Interviewer: The target is a bacterial metalloregulator ArsR/SmtB family transcription factor.

Target sequence: MDIDEGHGSRNADKGKASPIAGELEREDVVRRTAELFGVLSDPTRLKIINVLSRAELCVGDIAKTVGASDSAVSHQLRVLRNMKVVEHRREGKMALYSLRDKHIKRILEQGLGHVQE

Starting minibinder: SNLNIEIILILRPLLELAEEVLEQARELVRREPTDDRKKLLKQVEKLYDKMAKGYDKFAEENPDADEAADAAAKSQ

Computed backbone of the complex, before any changes:
């Protein structure tokens, strides 16, 4: 099946030619943004995301910084890694976590940027 | 303490964005009330309500941070 909605003449509009394509695009944006809210809705998880936006840290340092147990942080990191929000790398025996998702980094910067307005 | 201020400063614009997304979901249903769109709207409503209640509770539990966040926003 041709995914190009080329119904608007093959010589014309290479952009969006179909109102149906525009509606599907808007609906998809709403759906993806709602999933993002699900990620960011938990205050402890948001604290972890915020700390990792500034530094690459192990579980123990994250836990100390956000004021949570190592097990609570490990659980949230597993959730965040499954969502592709964070990643980790090994440095010796230690796993160091960092933010992977560039959209979440931008959202955090925009939120803190409101202080400057 | 500073972390709590930062969380409030992040959550406020996130709630504003969530309100915009909620209105977009409502508009999708108004244009064409398909089952998929109605289901999406209900999901967005639940997420918005959860987020707004979570923010209200967090701000209520951290009144000094809430006040400091207000002061920080005004000093821009």
């Amino acid at each position: 099946m041709d995914i190009d909605e080329g119904h608007g003449s093959r010589n014309a509009d290479k952009g969006k030619a179909s109102p149906i394509a525009g509606e599907l695009e808007r609906e998809d944006v709403v759906r993806r943004t709602a999933e993002l809210f699900g990620v960011l809705s938990d205050p402890t998880r948001l604290k972890i995301i915020n700390v990792l936006s500034r530094a690459e840290l192990c579980v123990g340092d994250i836990a100390k910084t956000v004021g949570a147990s190592d097990s609570a942080v490990s659980h949230q990191l597993r959730v965040l890694r499954n969502m592709k929000v964070v990643e980790h790398r090994r440095e010796g025996k230690m796993a160091l976590y960092s933010l992977r998702d560039k959209h979440i980094k931008r959202i955090l910067e925009q939120g803190l940027g409101h202080v400057q307005e | 303490s500073n972390l709590n201020i930062e969380i409030i400063l992040i959550l406020r614009p996130l709630l504003e964005l969530a309100e915009e997304v909620l209105e977009q979901a409502r508009e999708l249903v108004r244009r064409e009330p398909t089952d998929d769109r109605k289901k999406l709207l209900k999901q967005v409503e639940k997420l918005y309500d959860k987020m707004a209640k979570g923010y209200d509770k967090f701000a209520e539990e951290n009144p000094d941070a809430d006040e400091a966040a207000d002061a920080a926003a005004k000093s821009q």

Designer: All structures and binding outcomes here are computed, not measured.

Interviewer: How do Leu17Glu and Arg37Ser affect the starting design's binding?

Designer: Predicted binding is essentially unaltered, so neither is kept. Leu17 packs against target Phe37, which glutamate only grazes, and serine gives up Arg37's salt bridges to target Glu23 and Glu27. New packing by binder Glu32 and Leu40 against those glutamates may compensate.

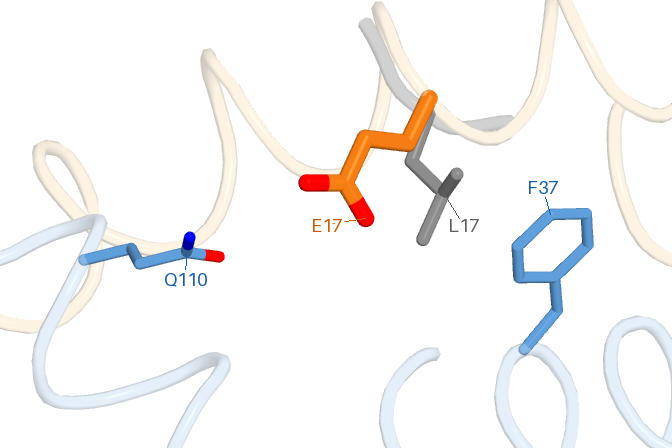
Leu17Glu near target Phe37 and Gln110, with the old side chain gray, the new one orange and target residues blue. Here and below, any dashes link polar atoms that lie close in one sampled model; the description keeps to bonds found in a majority of the models.

Interviewer: How would Asp36Glu change the interaction?

Designer: It likely wouldn't, the model says. Aspartate brushes target Glu27, while the longer glutamate brushes target Arg31. This second-helix position seems too peripheral to matter.

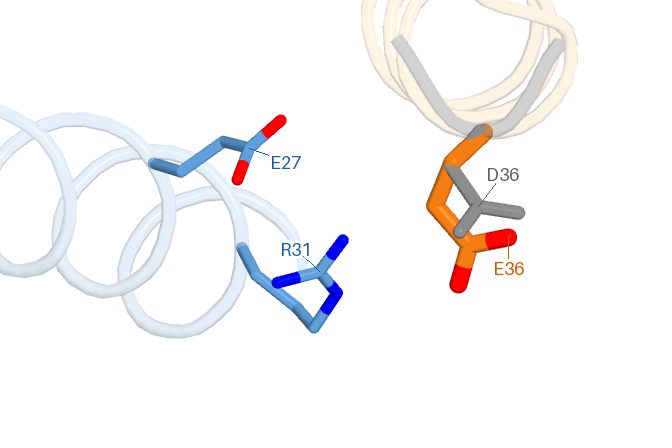
Asp36Glu near target Glu27 and Arg31.

Interviewer: Is the Arg31Lys variant going to bind worse?

Designer: No, about equally, by prediction. Both positive side chains form a salt bridge with target Glu23 and sit near the like charge of target Arg26, so attraction and repulsion are both preserved.

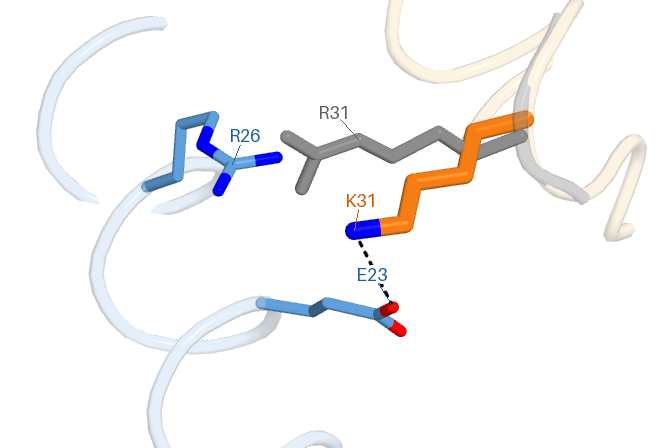
Arg31Lys near target Glu23 and Arg26.

Interviewer: Good or bad for binding: Arg31Gln, Leu40Ile and Ala72Leu?

Designer: Neither, as modelled. Uncharged Gln31 sheds both the salt bridge and the repulsion, which may cancel out. Ile40 keeps leucine's contact with target Val30 but trades target Arg31 for Glu27. Leu72, in the third helix, only just reaches target Val115.

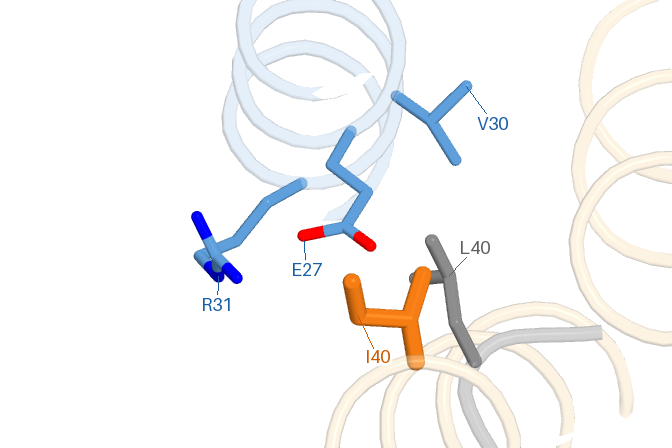
Leu40Ile near target Glu27, Val30 and Arg31.

Interviewer: What is the effect of Ile10Leu?

Designer: Computed binding stays about level. Both isomers rest against target Leu108 and Leu112, with leucine touching target Asn50 instead of Leu46. This hydrophobic patch apparently accepts either shape. The starting sequence remains the best design so far.

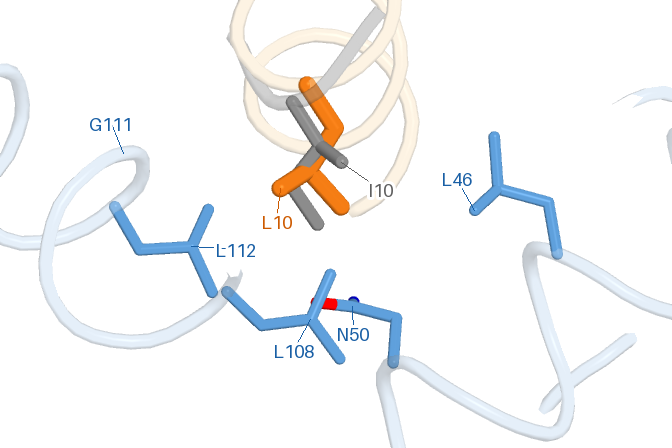
Ile10Leu near target Leu46, Asn50, Leu108, Gly111 and Leu112.

Interviewer: How would Leu11Gln with Ala18Leu change the interaction?

Designer: They are predicted to strengthen it, giving a new best design so far to build on. Gln11 trades packing on target Leu46 for faint contact with it and Pro43. Leu18 offers target Phe37 more hydrophobic surface than alanine, and binder Leu14 now reaches that ring while Val21 leaves it. Fuller coverage of the ring could explain the gain, though the replacements can't be credited separately.

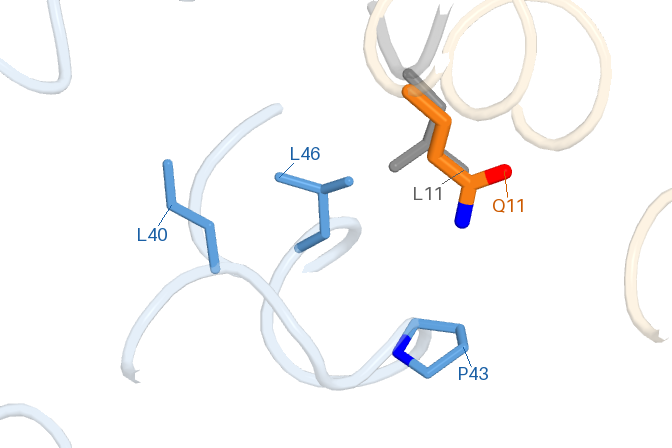
Leu11Gln near target Leu40, Pro43 and Leu46.

Interviewer: Will a design with Leu40Tyr and Leu47Arg bind worse?

Designer: Yes, far worse in the prediction, so both are dropped. The binder shifts position, and Tyr40 loses leucine's hold on target Val30 and Arg31. Leu47 lies against target Ala34 and Phe37, whereas arginine hydrogen-bonds to that alanine's backbone and touches target Gly38. Polar groups may suit this largely nonpolar face poorly, but either replacement could be responsible.

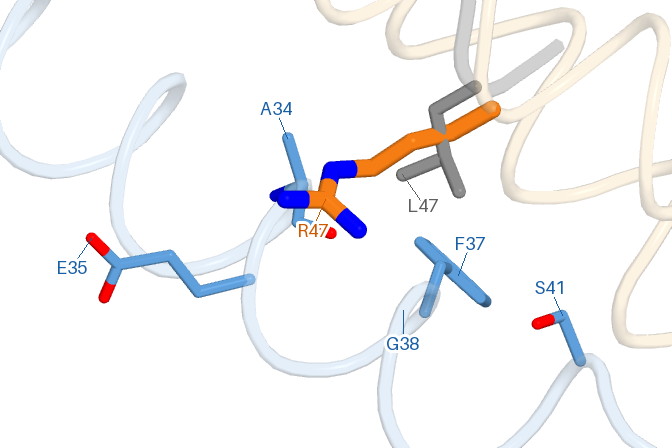
Leu47Arg near target Ala34, Glu35, Phe37, Gly38 and Ser41.

Interviewer: Is Ile7Phe good or bad?

Designer: Neither, computationally, and it isn't kept. The ring retains isoleucine's contacts with target Leu46 and Lys47 and adds Pro43. Small gains elsewhere come with binder Leu3 leaving target Lys47, so there seems to be room for the ring but no net reward.

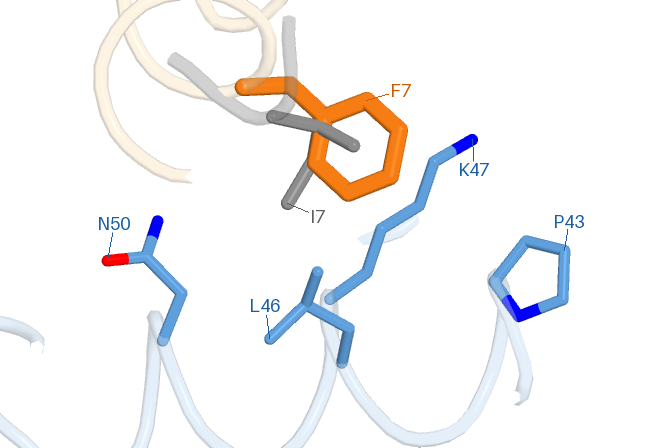
Ile7Phe near target Pro43, Leu46, Lys47 and Asn50.

Interviewer: Characterise the effect of Leu9Gln, Gln24Glu and Arg31Tyr.

Designer: Expected binding hardly moves, and none carries forward. Glu24 keeps glutamine's contact with target Val30 and adds a salt bridge to target Arg26. Gln9 and Tyr31 turn glancing contacts into packing on target Val115 and Glu23, respectively. Why these additions bring no gain is unclear.

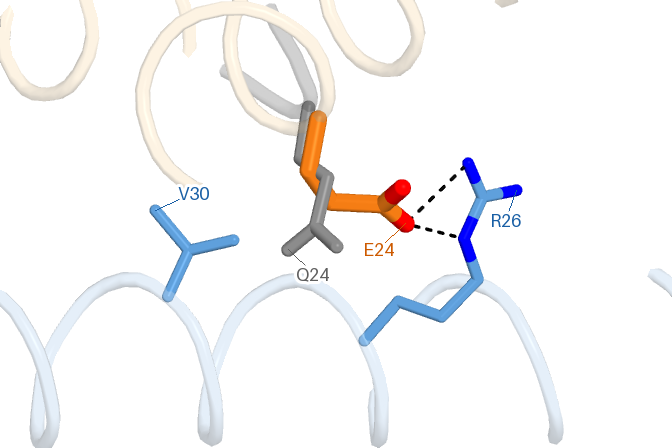
Gln24Glu near target Arg26 and Val30.

Interviewer: How would Leu40Phe change the interaction?

Designer: Probably very little, according to the model, so leucine stays. Phenylalanine keeps the contacts with target Val30 and Arg31 and extends to Ala34. An aromatic ring can apparently fit here, so size alone is unlikely to explain the tyrosine design's decline.

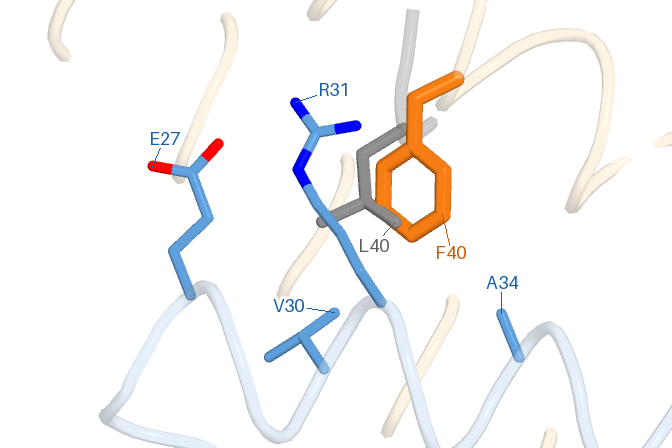
Leu40Phe near target Glu27, Val30, Arg31 and Ala34.

Interviewer: Does adding Asn4Trp and Gln24Tyr make binding worse?

Designer: Yes, it is predicted to be much worse, and the pair is discarded. Trp4 leans on target Lys47 without asparagine's hydrogen bond, and binder Leu3 loses that lysine. Tyr24 touches target Val30, just as glutamine does. The missing bond is a plausible cause, though not an isolated one.

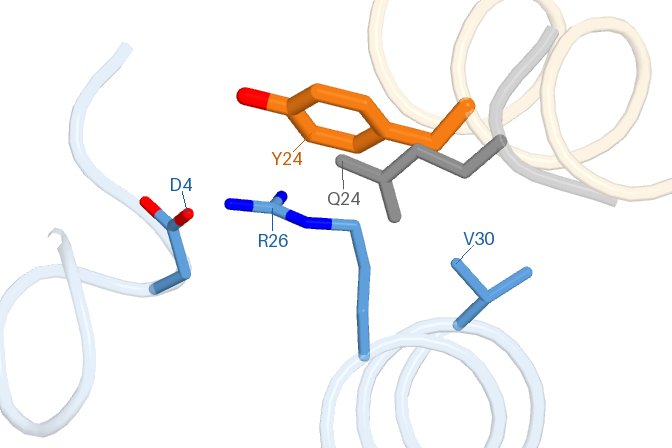
Gln24Tyr near target Asp4, Arg26 and Val30.

Interviewer: Good or bad: Leu28His with Lys50Tyr?

Designer: Bad, as modelled, so neither stays. His28 keeps leucine's packing on target Glu27 and Val30 and hydrogen-bonds to the backbone of target Glu25. Tyr50 reaches target Ser41, where lysine has no steady contact. Binder Arg37 loses its salt bridge to target Glu23, but the contacts don't clearly explain the decline.

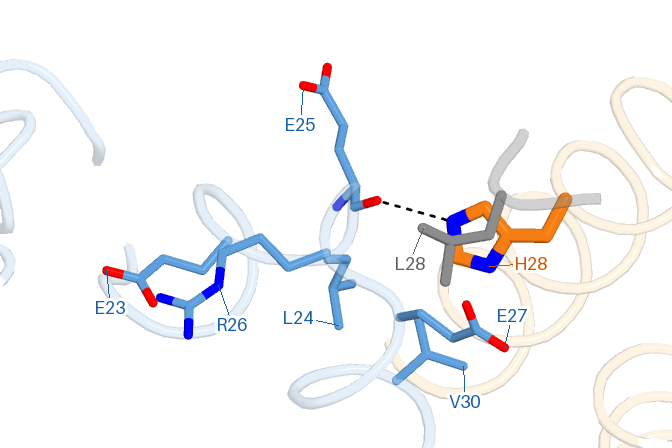
Leu28His near target Glu23, Leu24, Glu25, Arg26, Glu27 and Val30.

Interviewer: What do Leu3Glu and Glu6Gly do to binding?

Designer: Predicted binding suffers, and both are set aside. Glycine removes Glu6's hydrogen bond to target Asn50, salt bridge to Arg54 and packing on Leu112. Glu3 takes over the salt bridge but gives up leucine's packing on target Lys47 and Val66. Binder Ile10 also slips off target Leu46 and Leu112. Rescuing the charge pair seems insufficient, and glycine may also loosen the helix.

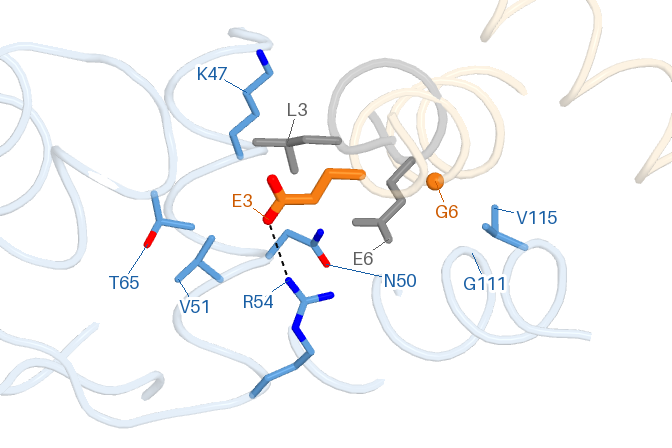
Leu3Glu and Glu6Gly near target Lys47, Asn50, Arg54 and Gly111.

Interviewer: How would Ile7Trp, Leu14Trp and Lys50Thr change the interaction?

Designer: They would greatly weaken it, by prediction, and aren't kept. Ile7 and Leu14 both pack on target Leu46, and neither tryptophan does. Trp7 lies against target Pro43 and Lys47, while Trp14 keeps target Phe37 and Leu40 and reaches Ile107 and Leu108. Thr50, like lysine, has no steady contact. The paired rings may be too bulky to settle around target Leu46.

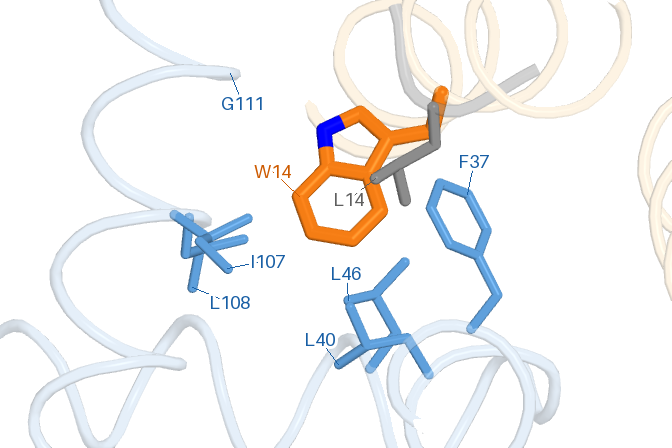
Leu14Trp near target Phe37, Leu40, Leu46, Ile107 and Leu108.

Interviewer: Is the Pro13His variant going to bind worse?

Designer: No, far better in the model, and it becomes the best design so far. Proline packs only on target Gly111, while histidine also covers Ile107 and Gln110. Binder Leu3 and Lys50 pick up target Val51 and Ser41, respectively. The wider contact probably helps, as may restoring a backbone hydrogen-bond donor within the first helix.

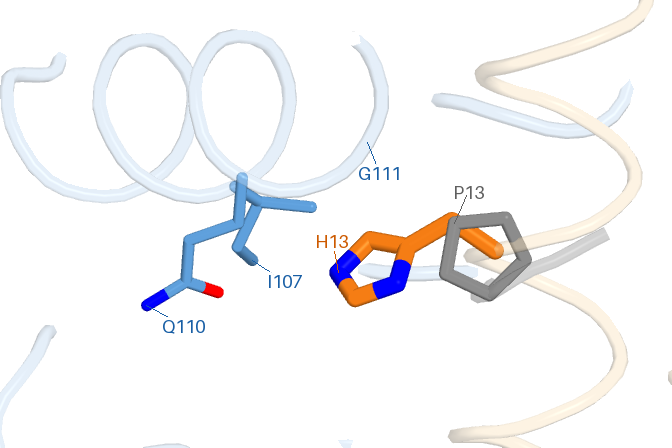
Pro13His near target Ile107, Gln110 and Gly111.

Interviewer: Good or bad on top of that: Leu3Met, Leu18Met and Leu47Ile?

Designer: Good, the prediction says, and all are kept. Met3 retains target Lys47 but loses Val51 and Val66. Flexible Met18 adds target Ala34 to leucine's contact with Phe37. Ile47 keeps target Ala34, exchanging Phe37 and Gly38 for Glu35. Binder Gln11 now hydrogen-bonds to target Ser41's backbone, and binder Leu14 packs on that serine. The first helix may sit more snugly, but no single replacement can take the credit.

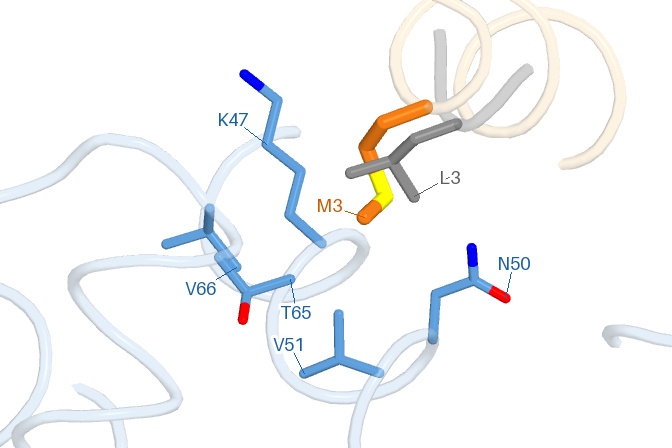
Leu3Met near target Lys47, Asn50, Val51, Thr65 and Val66.

Interviewer: Which design comes out best overall?

Designer: That last one, carrying Leu3Met, Leu11Gln, Pro13His, Ala18Met and Leu47Ile. It has a confidently modelled interface and is predicted to bind far better than the start.

Final sequence: SNMNIEIILIQRHLLELMEEVLEQARELVRREPTDDRKKLLKQVEKIYDKMAKGYDKFAEENPDADEAADAAAKSQ

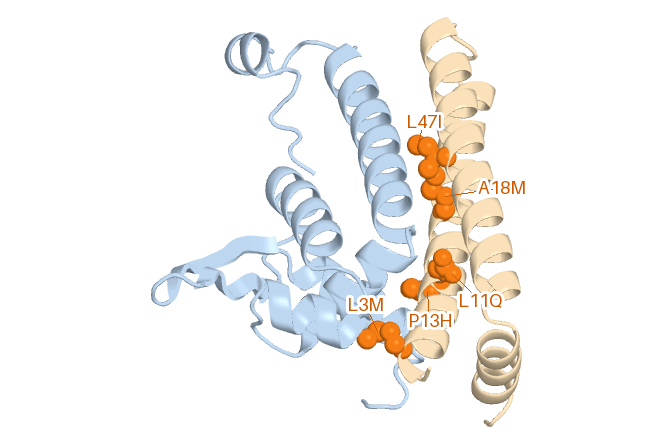
The final complex, with the target pale blue, the binder pale orange and side chains that differ from the start as orange spheres.

Interviewer: What does this target want from a binder?

Designer: The predictions favor a first helix with moderately sized hydrophobic side chains at binder positions 7, 10, 14 and 18, covering target Phe37, Leu40, Leu46, Leu108 and Leu112. Histidine in place of proline at 13 is the clearest single gain, and it hydrogen-bonds to target Gln110 in the final model.

They also favor keeping polar partners: binder Asn4 for target Lys47, Glu6 for target Asn50 and Arg54, and Gln11 for target Ser41's backbone. On the second helix, nonpolar residues at 40 and 47 suit the surface around target Val30 and Ala34. Binder positions 31 and 36 appear tolerant, and extra peripheral contacts guarantee nothing.

The replacements to avoid are known only in combination: tryptophans at 7 and 14, Trp4 with Tyr24, Tyr40 with Arg47, Glu3 with Gly6, and His28 with Tyr50.